# Mutating a nanobody against a Flavobacteriales DUF2141 protein

The target is a DUF2141 domain-containing protein from Flavobacteriales. Its binding site spans several strands and nearby loops, mixing hydrophobic patches with polar and acidic residues.

Target sequence: MKFLILFLASIFSFSQSHKLEIEIPNVDEEGIIYIAIYDNAKDFDSGNNSPEIMALNIIEPIKVGLYNKTVDLKKGTYGVKVLIDTNGNADIDLNFFGLPKEQFGFSNNVLGLFGAPKFIKASFELNMDKKIIINLR

Starting nanobody: QVQLQESGGGLVQAGGSLRLSCAASGISISGNLLAWYRQTPGKQRERIAIIDDKLVAVYVDSVKGRFTISRDDAKNTMYLQMNSLIPEDTAVYYCNLIQDDGRKVDKFWGRGTQVTVSS

Co-folded model of the target and the binder:
């Protein structure tokens, strides 16, 4: 009597969410914060800052000083871009260059040579609740 | 279909006040970002005020202390109170609704209302 070894083929990591706290301690002027969270290198490195290729986007009015935001994200590897638009020019399209007084920053506090850093330098693992600190430039 | 309709524009003398209204239909303003823009001929449209659903409002420097954005979610309407008007405030004013669910952003615009400030 040997019948059926039941193979559990449907193992999936559904609903493994973790909290990501993003702290920005140095907002210098009030404006609109744009936070773009990417879950892959292709999209992060593309220079395309359209919300549809982000894992999550955040758009909020923001005051001077300390900003904190907590979001729920599934387990994964993420890179974060931040822009403060104080003059109304950056809008949803996220303008990281050509605005000398606009504050910006990236996860791991890295910079690129002429723009955004590569995902490999900006990325971090989210496999438990995590806090990151992004210092704006 | 989504519509934003501005009202309250017109001609006003310098030092005067106007209150703009923007009524939304086909979409709820509740939970969404609301903004006012203005445009003068030959220039880019400028965002001058924005307010979120927690009533946090921010302004560009040129209107701070003179303009106040507000919202009445029960009436599905946003407002711009404009005080101490100067000729440089002459522009077409547009209301804007930004619907963002974290992955998709949709923008909706009014057709604009003219504000003219004479000296």

Residues are numbered sequentially along each chain, not by an antibody scheme, and all mutations are in the binder. The structures, and every verdict on whether binding rises, falls or holds steady, are computed rather than measured.

Initially, the binder's CDR2 lies against target residues E30, G31, P61 and K63, while CDR3 hydrogen-bonds to target N57 and touches P51 and I92. Binder R47, K64 and K107 form salt bridges with target D85, E30 and D91, respectively.

## Trial 1: D100E + G102A

With D100E + G102A, predicted binding is much weaker than for the starting design. Both CDR3 residues originally hydrogen-bond to target N57, G102 through its backbone, and the variant has no reliable pose. A longer acid or an added methyl could disturb this pairing, but their effects cannot be separated here.

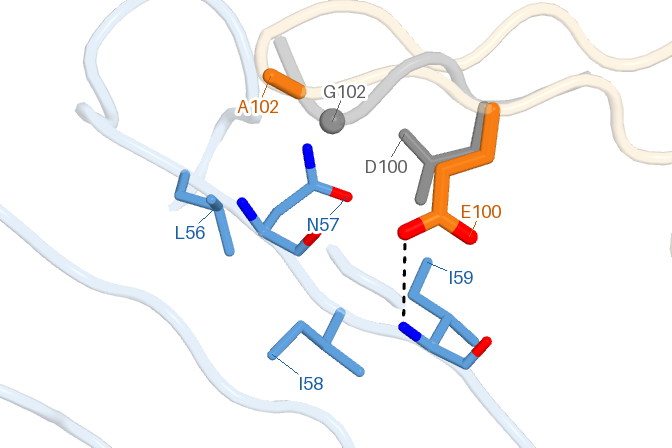
D100E + G102A near target N57, I58 and I59, with old side chains gray, new ones orange and target residues blue. Here and below, any dashes link polar atoms that lie close in one sampled model; the text counts only contacts that most of the models share.

## Trial 2: V58K + V105T

V58K + V105T is predicted to be strongly deleterious. Binder V58 in CDR2 rests against target E30, G31, P61 and K63, and V105 in CDR3 against P51 and I92. Both mutations make nonpolar contacts more polar, and either could explain why the complex is no longer modelled confidently.

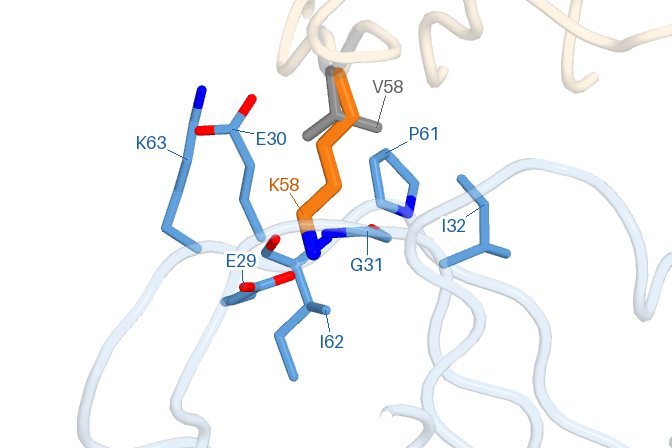
V58K, overlaid on the earlier pose, near target E30, G31, P61 and K63.

## Trial 3: V58Y

The modelled interface deteriorates sharply with V58Y alone. Valine's contacts around target G31 and P61 give way to an uncertain pose, suggesting that this spot cannot accommodate a large aromatic ring.

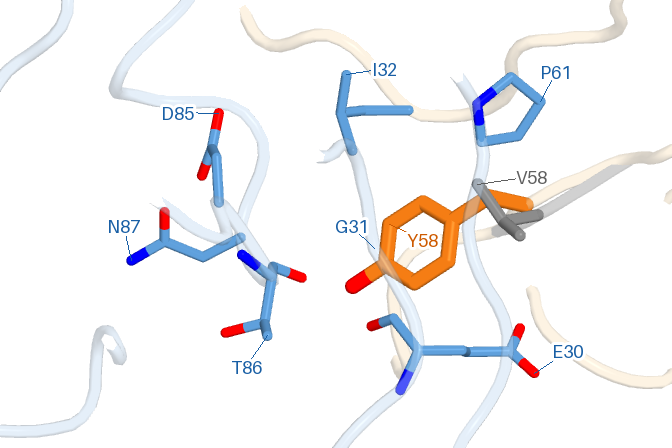
V58Y, overlaid on the earlier pose, near target G31, I32, P61 and N87.

## Trial 4: L33V + V58A

L33V + V58A is predicted to destabilize the complex severely. Binder L33 in CDR1 normally leans on target I59, so shortening both it and V58 may underfill two contacts. No dependable pose emerges, and neither mutation can be singled out.

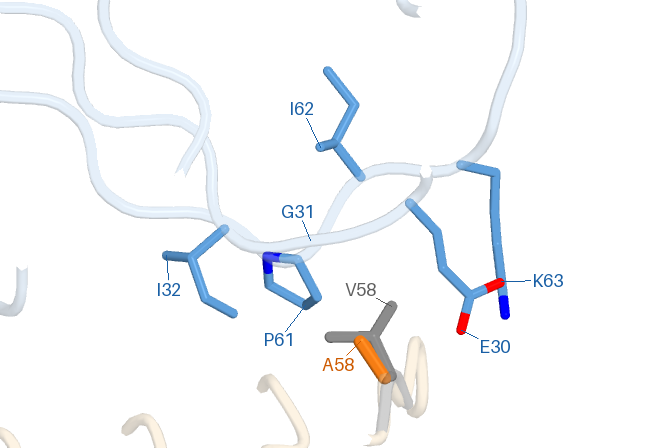
V58A, overlaid on the earlier pose, near target E30, G31 and P61.

## Trial 5: G102T

G102T is predicted to impair binding. Glycine pairs its backbone with target N57, whereas the threonine variant cannot be placed with confidence. A branched side chain may crowd the strand or restrict the loop's shape.

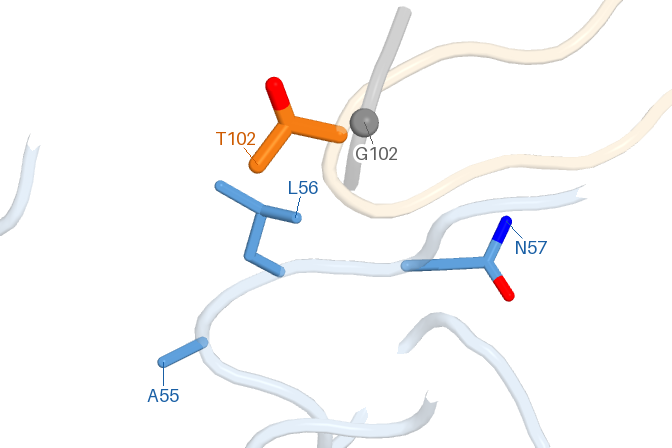
G102T beside target A55, L56 and N57.

## Trial 6: L33I + D100E

Predicted binding is far weaker with L33I + D100E. The original residues touch target I59 and N57, respectively, and the variant's pose is uncertain. Both mutations are chemically conservative, so geometry may be the issue. D100E has now appeared in two damaging pairs, though never alone.

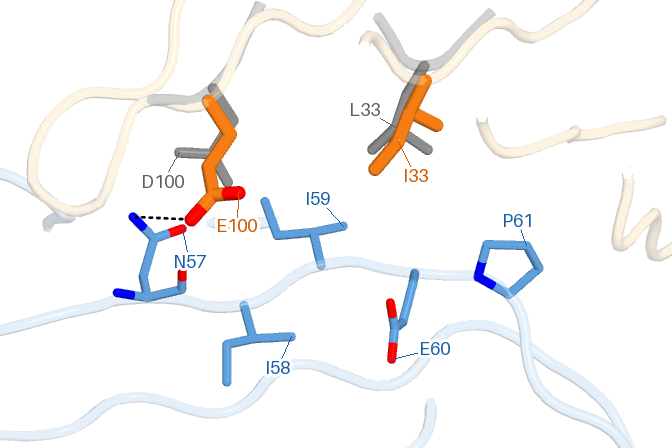
L33I + D100E near target N57, I58, I59 and P61.

## Trial 7: D101N

D101N is predicted to be neutral, so the starting design remains the running best. Neither the acid nor the amide at this CDR3 position makes lasting contact with the target, which may explain why the charge matters little.

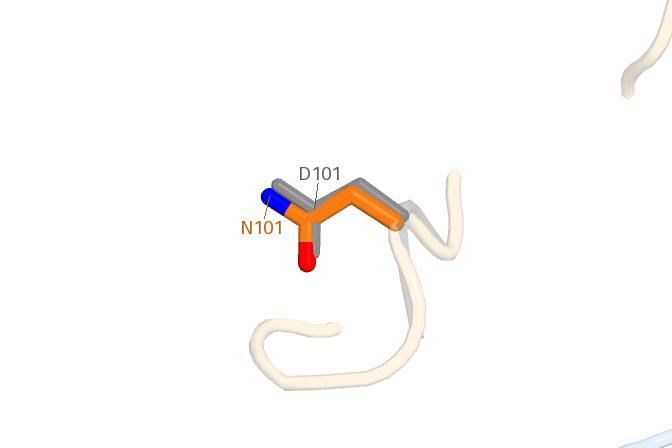
D101N, with no target residue close enough to draw.

## Trial 8: D52P + G102R

For D52P + G102R, the modelled interface deteriorates greatly. Binder D52 in CDR2 originally touches target P61 and G102 bonds to N57, but no trustworthy pose remains. Proline could distort CDR2, arginine could crowd CDR3, or both.

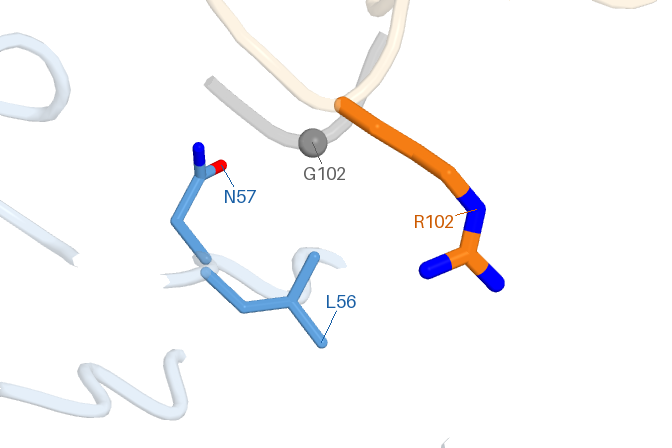
G102R, overlaid on the earlier pose, beside target L56 and N57.

## Trial 9: D52S

D52S is predicted to improve binding and becomes the running best. Serine sits against target P61 just as aspartate does, so the contacts alone do not explain the gain. A small, uncharged side chain may be easier to bury against the nonpolar proline ring.

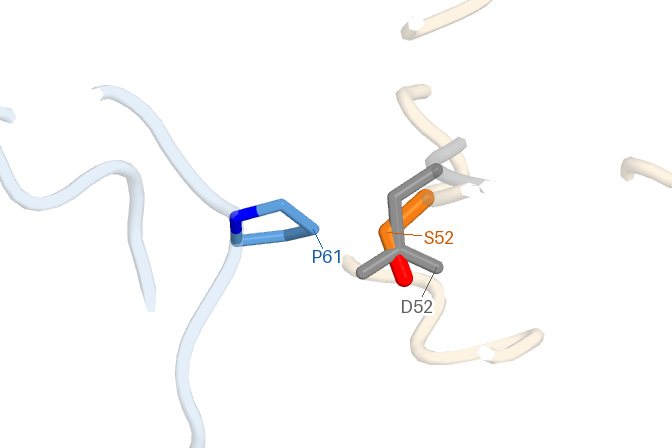
D52S beside target P61.

## Trial 10: S52T

Against the new running best, S52T is predicted to be highly deleterious. Serine's contact with target P61 gives way to an unreliable pose. Threonine adds only a methyl, suggesting little room for branching next to the backbone.

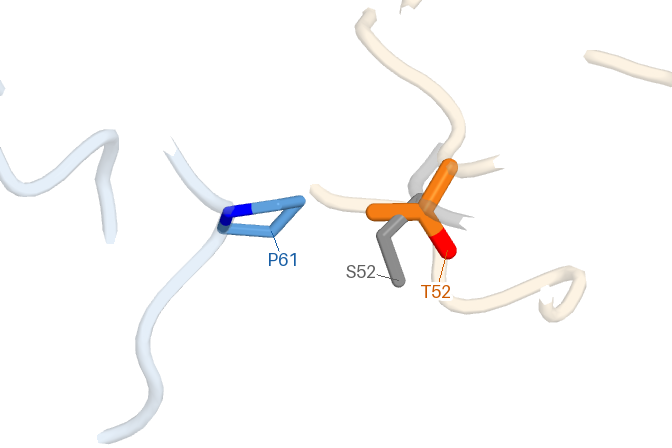
S52T beside target P61.

## Trial 11: D100N + D106T

Predicted binding is stronger with D100N + D106T, and both mutations are carried forward. Binder N100 keeps the hydrogen bond to target N57, while CDR3 position 106 has no persistent target contact before or after. Packing against target K63 shifts from binder V58 to V56. Removing two negative charges may suit this acidic site, but neither mutation can take the credit alone.

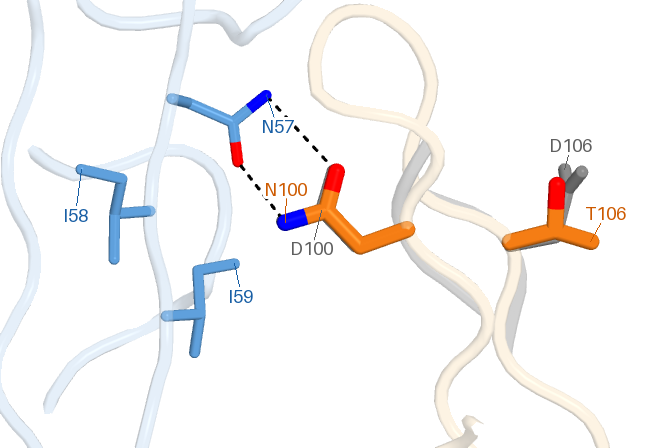
D100N + D106T with target N57, I58 and I59.

## Trial 12: Y59R + G102A

Y59R + G102A is predicted to destabilize the complex. In the running best, the backbone of CDR2 residue Y59 hydrogen-bonds to target E30, whereas arginine only grazes it. A102 keeps glycine's bonds to target N57, and N100 gains one to that residue's backbone. The faded E30 contact is a plausible cause, though alanine may carry its own cost.

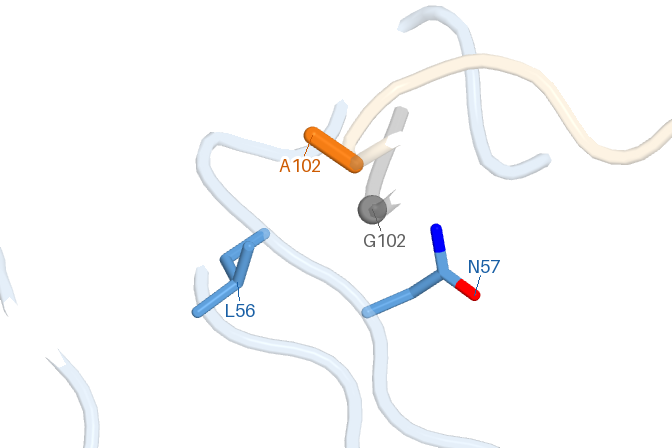
G102A beside target L56 and N57.

## Trial 13: S28T

Predicted binding is essentially unchanged by S28T, which is not kept. Neither serine nor threonine at this CDR1 position consistently reaches the target, so the extra methyl probably has little to affect.

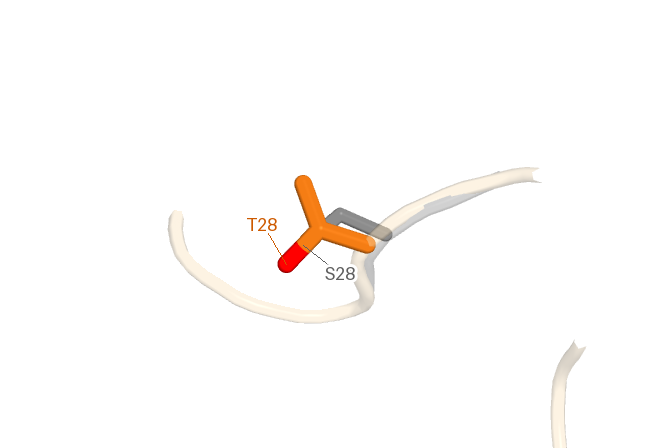
S28T, with no target residue near enough to show.

## Trial 14: D101N

Retested on the current running best, D101N is again predicted to be neutral and is left out. Neither side chain engages the target steadily. Removing a negative charge from CDR3 is apparently not enough in itself.

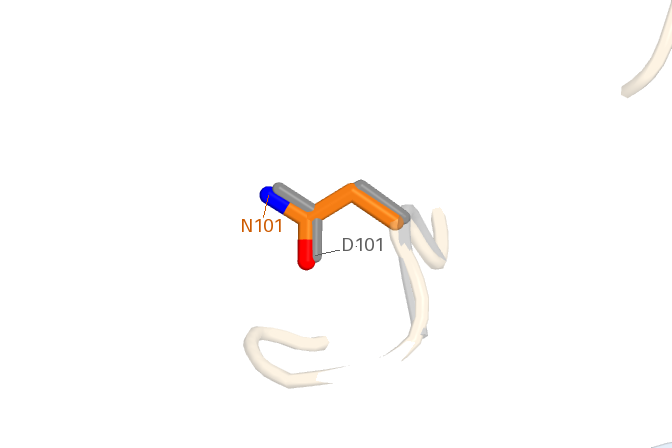
D101N, with no target residue within drawing range.

## Trial 15: N100Y

N100Y is predicted to impair binding severely. Tyrosine retains the hydrogen bond to target N57, adds bonds to the backbone of N57 and I58, and presses against N57 and I59. Binder V60 also picks up target N87. These extra contacts do not explain the loss, though fitting the ring may strain the loop.

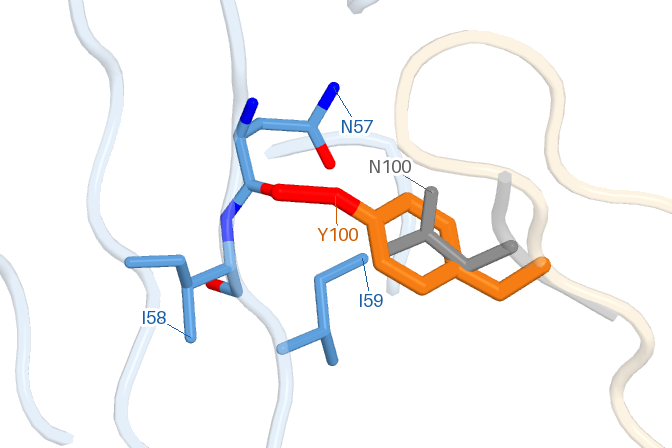
N100Y beside target N57, I58 and I59.

## Trial 16: N100G

The modelled interface deteriorates markedly with N100G. Glycine loses the hydrogen bond to target N57, and binder V105 loses target I92, although R47 gains a backbone bond to target G88. The missing side chain and added flexibility may loosen CDR3.

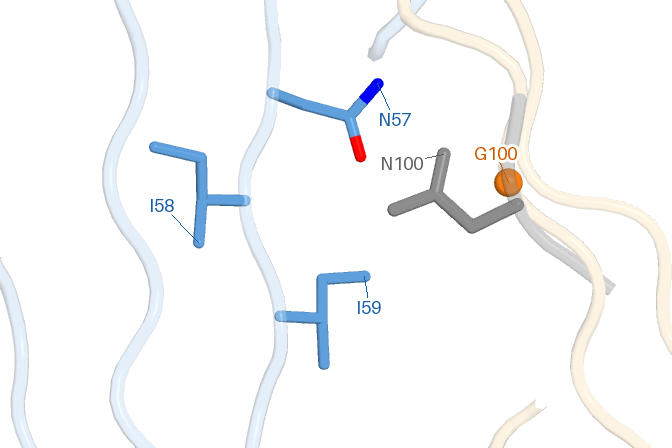
N100G beside target N57, I58 and I59.

## Trial 17: G102D

With G102D, predicted binding is weaker. One hydrogen bond to target N57 survives, but the backbone-to-backbone pairing disappears. Elsewhere, binder R47 gains a backbone bond to target G88 and V58 regains target K63, evidently without compensating. A side chain here may hinder the loop's close approach to the strand.

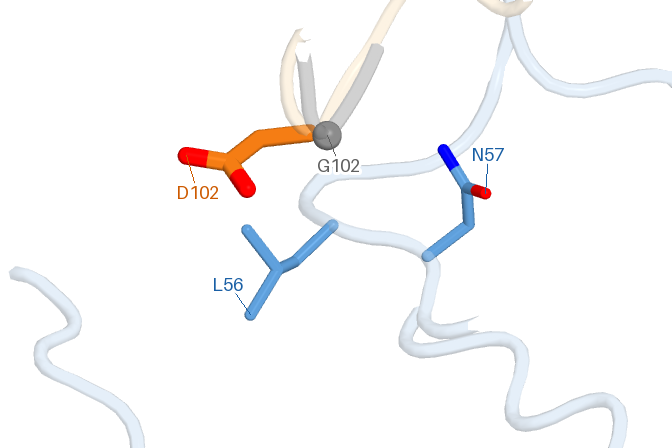
G102D beside target L56 and N57.

## What this target wants from a binder

The best design overall carries D52S + D100N + D106T. Its predicted binding is much stronger than the starting design's, and its interface is modelled confidently.

Final nanobody: QVQLQESGGGLVQAGGSLRLSCAASGISISGNLLAWYRQTPGKQRERIAIISDKLVAVYVDSVKGRFTISRDDAKNTMYLQMNSLIPEDTAVYYCNLIQNDGRKVTKFWGRGTQVTVSS

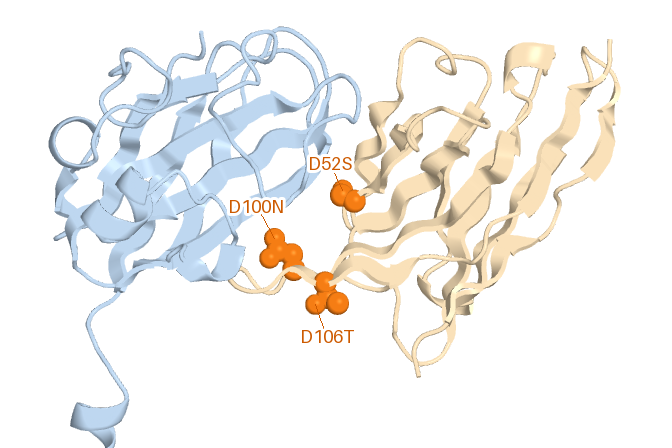
The final complex, with the target pale blue, the binder pale orange and the side chains that differ from the start as orange spheres.

At target N57, the predictions favor glycine at binder position 102 for backbone pairing and a compact hydrogen-bonding side chain at 100. The best combination has asparagine there, together with T106. Against target P61, they favor a small, uncharged serine at 52 and valine at 58.

The nonpolar contacts worth preserving in the model are binder L33 on target I59, I50 on I32, V56 on P61 and K63, and V105 on P51, I59 and I92. The salt bridges from binder R47, K64 and K107 to target D85, E30 and D91 persist, as do hydrogen bonds from the backbones of binder A57 and Y59 to target K63 and E30, and from binder R103 to the M54 backbone. None of these binder residues is mutated alone, so their individual importance is unknown.

The predictions argue against threonine at 52, tyrosine at 58, tyrosine or glycine at 100, and replacing G102. Conservative changes at 28 and 101 make little difference. Overall, they favor a close fit with few added atoms over bulkier side chains that simply make more contacts.